Scientist: This site on cell division protein FtsJ from Paenibacillaceae mixes exposed backbone, hydrophobic side chains and charges. How does a nanobody make up for the water it displaces from such a surface?

The target is: MTNTENKPKIHLYMDDWRPCPEGFALARTGEECLTLLRDCEVGILSLDHEMGPDEPSGSEVAARIVANGTFPKEIYLHTSSEYGRRSMYEILYAGKPEHVILHRDSMPEDVRRRAAAEQSQS

The starting nanobody is: QVQLVESGGGSVQAGGSLRLSCAASGTTPSLLSMGWFRQAPGKEREGVAALSTYNGKTYYADSVKGRFTVSLDNAKNTVYLQMNSLKPEDTALYYCAAAPFLLRSWNDPDEYDYWGQGTQVTVSA

Backbone model:
């Protein structure tokens, strides 16, 4: 009845092959990522660029985040592609609200540990 | 380290009710999908019910629709299975399962990453 007002609060990791970090939900495709951004309160989002042939890339997901206005609170980019990193960063930077924190790099280990600890405290 | 712990199993006469609980504890990923499976002796594990935590959508096997209800208590990180109008064919070991991602098939056990040890439900004629 009021389920939508109590959206789950999650951290989200978008990747098609890497293991999901502890404390994170996993989006294995761009469409899963966009669905979860729409339907959940997302704290940390970590994006990969390369999502497989026929799947939206991280840059396409970034463009959709901007178009939909469905931002998490904080964004990291964990791609090995320098082109993909730059592309995602430029799209998100140009389109993000002021309060959304955007990082150029992947999550540092202390951030991963804090996210894991945060989610286990319920 | 994720732990799923089932409770609430037991013996009951046909027509009775039981409520199973599955509590997620320890350091847990965000569990987007949770479900219940069962396995009777000599049979394959089968999906009973599942729930998507992010939108509250529920799924049920045809054999339990109208009798079983799956629900989530977010505050306790606990999923319940309310089992009413129990039948002898519901006798099985019941397992809780969970995944940190959206499922393509709610009733495919290979889709779930985390499993409990099971709780026995026995329904006498």

Colleague: It needs to match both shape and polarity. All structures and outcomes here are computed, not measured. Numbering runs sequentially along each chain, without an antibody scheme.

Scientist: What does the mutation Tyr54Asn, in CDR2, do?

Colleague: It is predicted to be very harmful. The tyrosine rests against target Thr35, Asp39 and Cys40, and with asparagine no reliable binding arrangement emerges. A small amide probably cannot cover that patch.

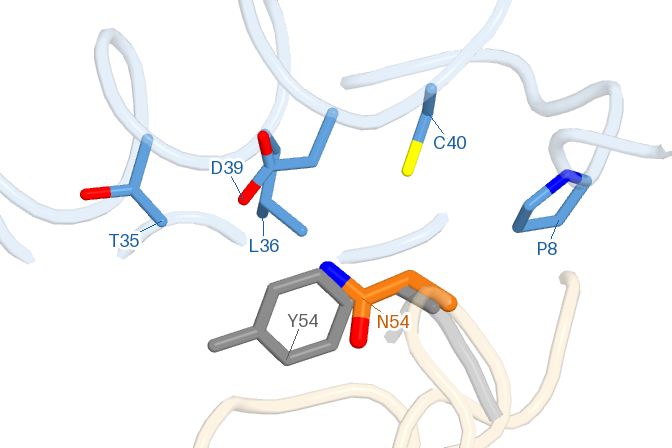
Tyr54Asn, overlaid on the earlier pose near target Thr35, Asp39 and Cys40, with the old side chain gray, the new orange and target residues blue. The close-ups each come from a single predicted structure, whose polar contacts are dashed; a bond that most other predictions lack is treated as absent in the text.

Scientist: And Ser30Thr, in CDR1?

Colleague: Computed binding goes up, making this the current lead. Threonine keeps serine's contact with target Ala25, adding a backbone hydrogen bond to Phe24 and a hydrogen bond to Gln119. Binder Thr28 also pairs with the backbone of target Gly23. The branched side chain may favor an extended shape suited to such pairing.

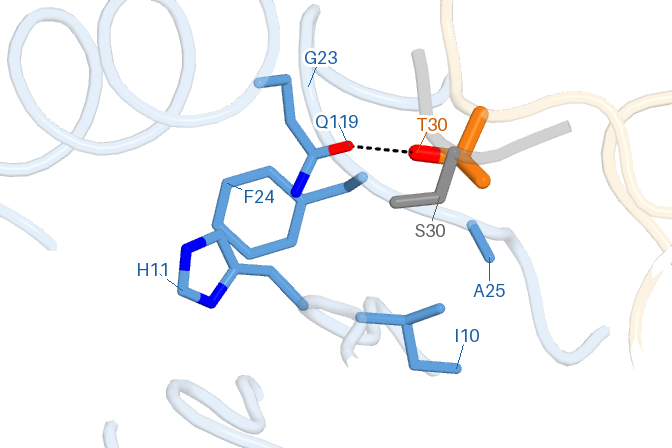
Ser30Thr beside target Gly23, Phe24, Ala25 and Gln119.

Scientist: What about Pro29Arg next door?

Colleague: Predicted binding goes down. Proline only grazes target Cys20, Pro21, Gly23 and Phe24, whereas arginine lies against Gln119 and the nanobody shifts. Despite some new contacts, the backbone bonds to target Gly23 and Phe24 disappear, which likely explains the drop.

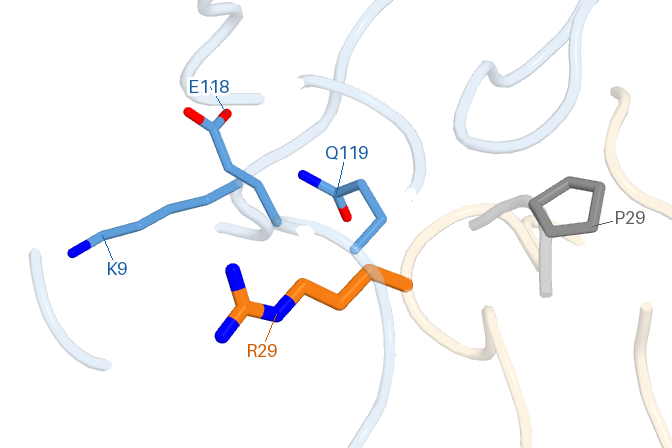
Pro29Arg near target Gln119, with the old binder overlaid on the new pose.

Scientist: How does Phe101Val fare in CDR3?

Colleague: Computed binding falls sharply. The ring lies against target Leu26 and Arg28, and the valine variant has no convincing placement. Valine is presumably too short to span them.

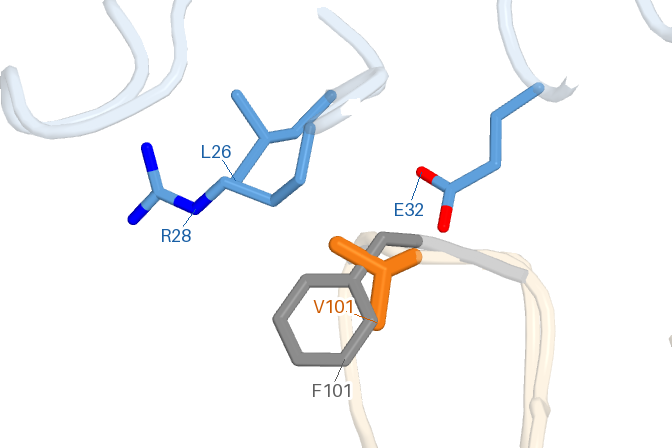
Phe101Val with target Leu26, Arg28 and Glu32.

Scientist: And Pro100Arg?

Colleague: That is predicted to be harmful. Both residues pair with the backbone of target Leu26. Arginine adds a hydrogen bond to the target's Cys20 backbone but gives up proline's packing against Leu26. That packing, or proline's rigidity, seems worth more.

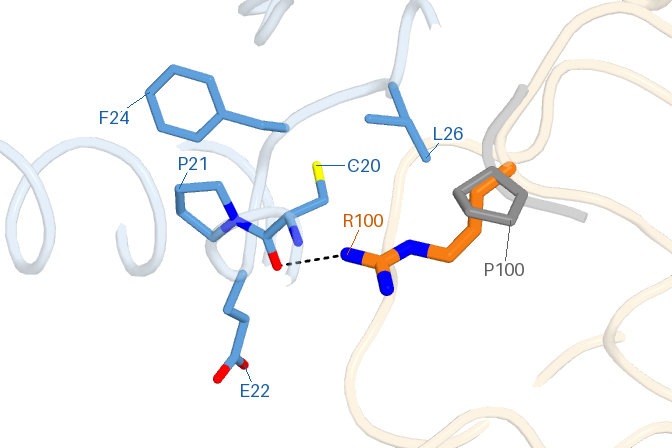
Pro100Arg near target Cys20 and Leu26.

Scientist: What happens with Thr28Leu in CDR1?

Colleague: It is predicted to be helpful, and joins Ser30Thr in the current lead. Either residue makes the same backbone bond to target Gly23, so the contacts don't explain the gain.

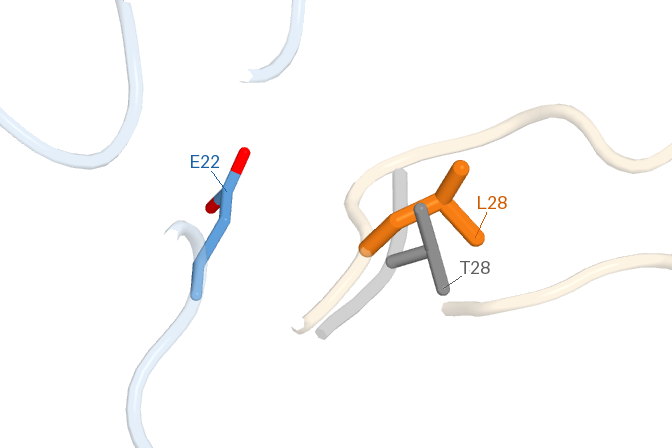
Thr28Leu beside target Glu22.

Scientist: How about Thr30Ile?

Colleague: Modelled binding goes far down. Threonine hydrogen-bonds to the backbones of target Gly23 and Phe24 and touches Ala25. Isoleucine trades all that for contact with target Ile10. It is also branched, but bulkier and without a hydroxyl, so branching alone appears insufficient.

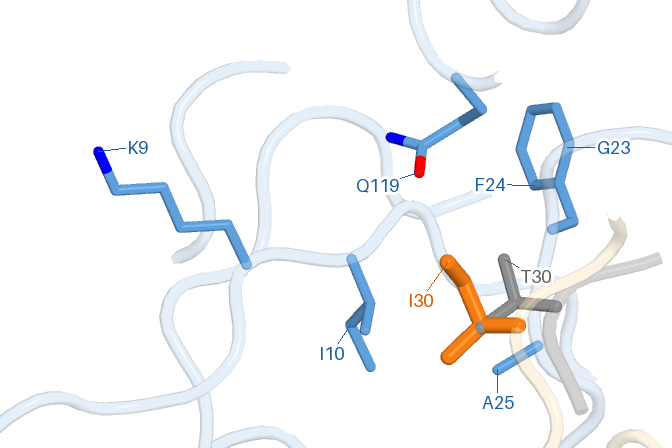
Thr30Ile among target Ile10, Gly23, Phe24 and Ala25.

Scientist: What does the trial of Leu103Phe, in CDR3, show?

Colleague: Computed binding goes up, and the current lead takes on this mutation too. Neither residue touches the target consistently. An effect on the loop's own shape is possible, but the contacts offer no explanation.

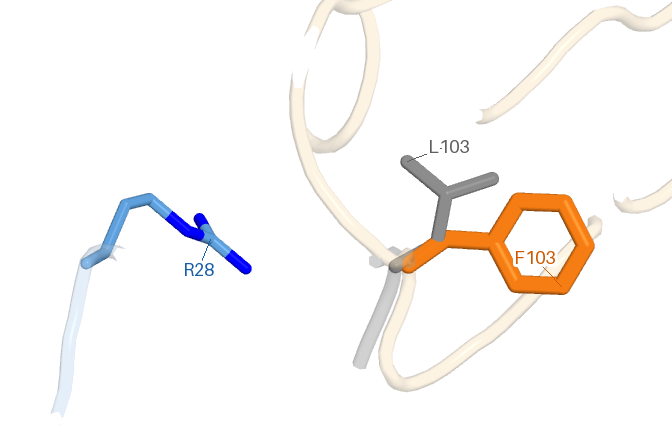
Leu103Phe with target Arg28.

Scientist: Suppose we restore serine, with Thr30Ser?

Colleague: The reversal is predicted to be harmful. Serine still bonds to target Gly23 and touches Phe24, but loses the Phe24 backbone bond and the Ala25 contact, while binder Tyr54 picks up target Thr35. Together with the isoleucine result, this suggests that threonine's hydroxyl and methyl both matter.

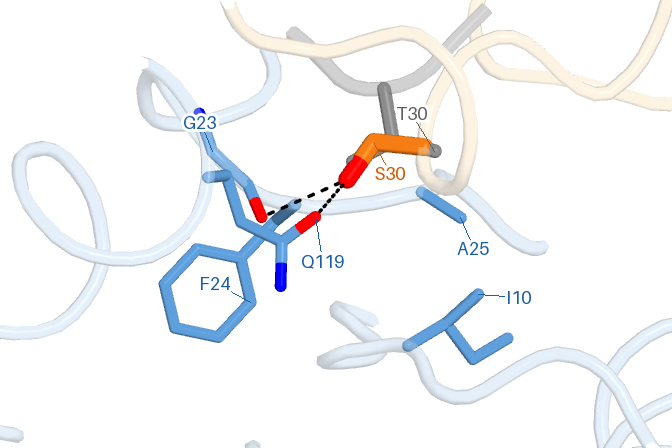
Thr30Ser beside target Gly23, Phe24 and Ala25.

Scientist: And Phe101Leu?

Colleague: The prediction is a large drop in binding. Phenylalanine's packing against target Leu26 and Arg28 gives way to an uncertain complex. Since neither leucine nor valine substitutes, the flat aromatic face probably matters beyond hydrophobicity, as such faces suit arginine.

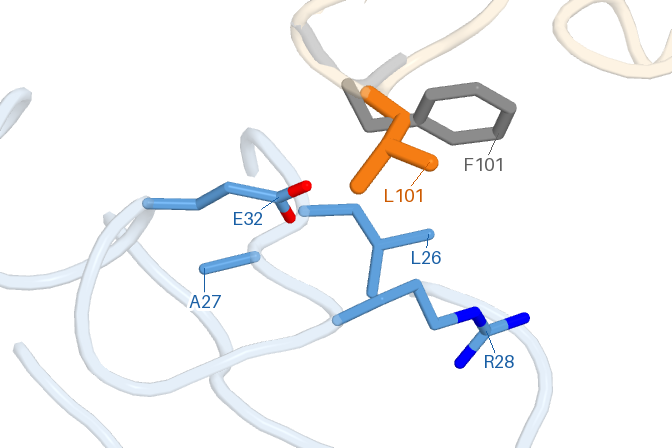
Phe101Leu near target Leu26 and Arg28.

Scientist: What comes of Leu28Glu?

Colleague: It is predicted to be strongly harmful. The backbone bond to target Gly23 is lost, and the new carboxylate sits near target Glu22. Repulsion plausibly disrupts a pairing that uncharged threonine and leucine both allow. A new contact between binder Leu102 and target Glu32 doesn't compensate.

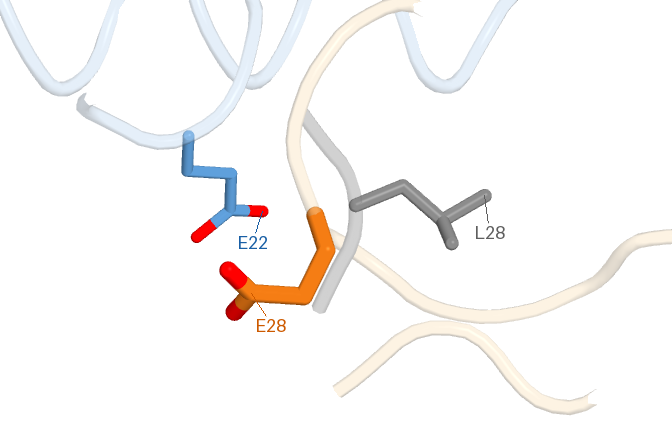
Leu28Glu beside target Glu22.

Scientist: And Pro29Met?

Colleague: Computed binding goes down. Proline now rests on target Cys20, while methionine merely brushes Lys9 and Ile10. Binder Tyr54 and Leu102 gain contacts with the target helix, but binder Thr30 loses its bond to Gly23. As with arginine, replacing proline seems to unsettle neighboring hydrogen bonds.

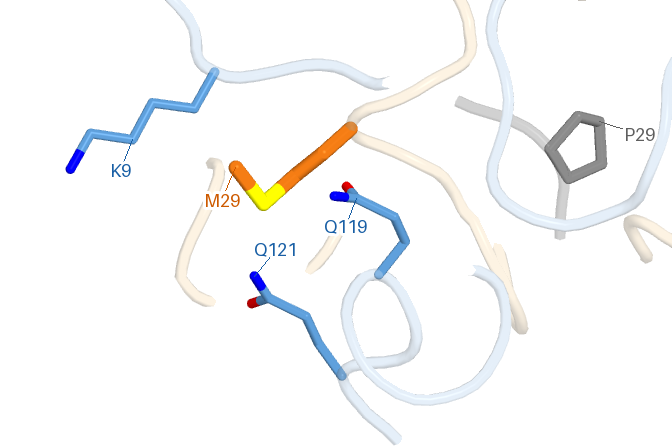
Pro29Met near target Lys9 and Gln119, with the old binder overlaid on the new pose.

Scientist: What about Arg104Leu in CDR3?

Colleague: Predicted binding drops steeply. The binder's arginine sits near target Arg28, so removing a like charge looks attractive, yet the leucine variant cannot be placed with confidence. The contacts don't reveal what this arginine contributes.

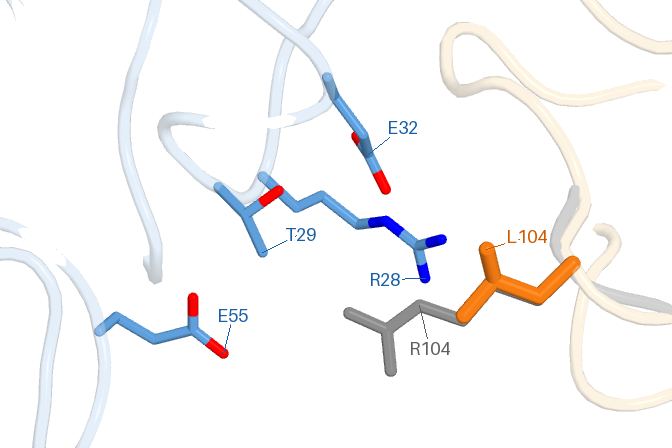
Arg104Leu, overlaid on the earlier pose near target Arg28, Glu32 and Glu55.

Scientist: How does Tyr54Lys do?

Colleague: It comes out as very harmful in the prediction. Tyrosine covers target Leu36, Asp39 and Cys40 in the current lead. Lysine could in principle pair with Asp39, but no dependable complex results. Like asparagine, it lacks the broad ring this patch apparently prefers.

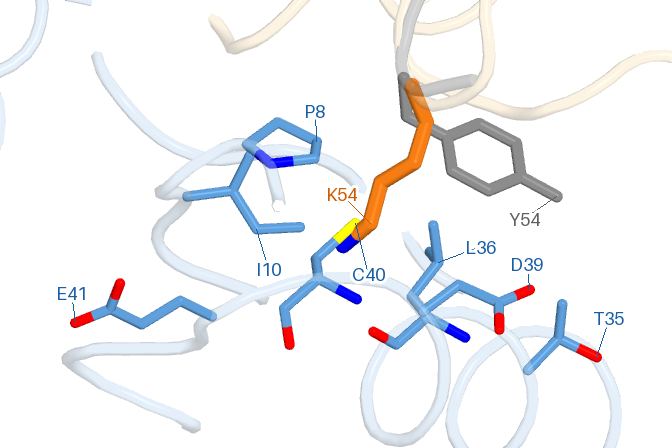
Tyr54Lys, overlaid on the earlier pose near target Leu36, Asp39 and Cys40.

Scientist: And Leu102Trp, in CDR3?

Colleague: Computed binding goes down a long way. Leucine fits against target Thr35 and Leu36 while its backbone hydrogen-bonds to target Arg28. With tryptophan the docking becomes unreliable, perhaps because the indole is too bulky there.

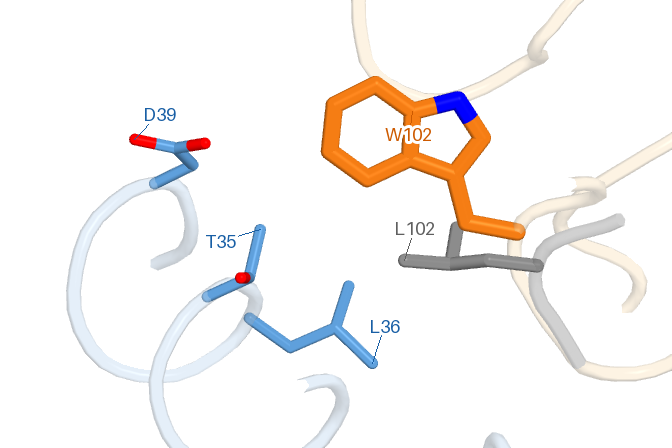
Leu102Trp with target Thr35, Leu36 and Asp39.

Scientist: Which design is best overall?

Colleague: Thr28Leu + Ser30Thr + Leu103Phe. Its predicted binding is far better than the starting nanobody's, though confidence in the interface is only moderate.

Its sequence is: QVQLVESGGGSVQAGGSLRLSCAASGTLPTLLSMGWFRQAPGKEREGVAALSTYNGKTYYADSVKGRFTVSLDNAKNTVYLQMNSLKPEDTALYYCAAAPFLFRSWNDPDEYDYWGQGTQVTVSA

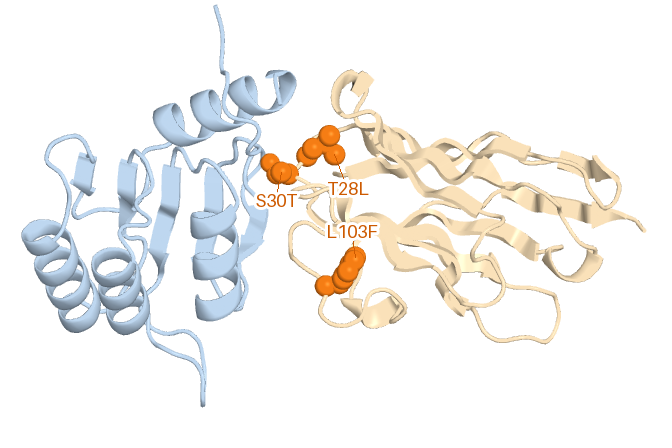
The final complex, with the target pale blue, the binder pale orange and the Thr28Leu + Ser30Thr + Leu103Phe side chains as orange spheres.

Scientist: So what does this target want from a binder?

Colleague: The predictions favor backbone pairing with target Gly23, Phe24 and Leu26, surrounded by close packing. In CDR1, that means leucine at 28, proline at 29 and threonine at 30. Binder Leu32 also touches target Ala25 and Leu36, though no trial tests it. In CDR2, they favor tyrosine at 54, over target Leu36, Asp39 and Cys40.

In CDR3, they favor Pro100 against target Leu26, aromatic Phe101 across target Leu26 and Arg28, and medium-sized Leu102 on the helix. Binder Phe103 and Arg104 are preferred for unclear reasons, and binder Glu111 forms an untested salt bridge with target Arg28.

They argue against a negative charge near target Glu22, long side chains replacing the binder's prolines at 29 and 100, extra bulk at 30 or 102, losing the rings at 54 and 101, and removing Arg104 merely because a like charge is nearby.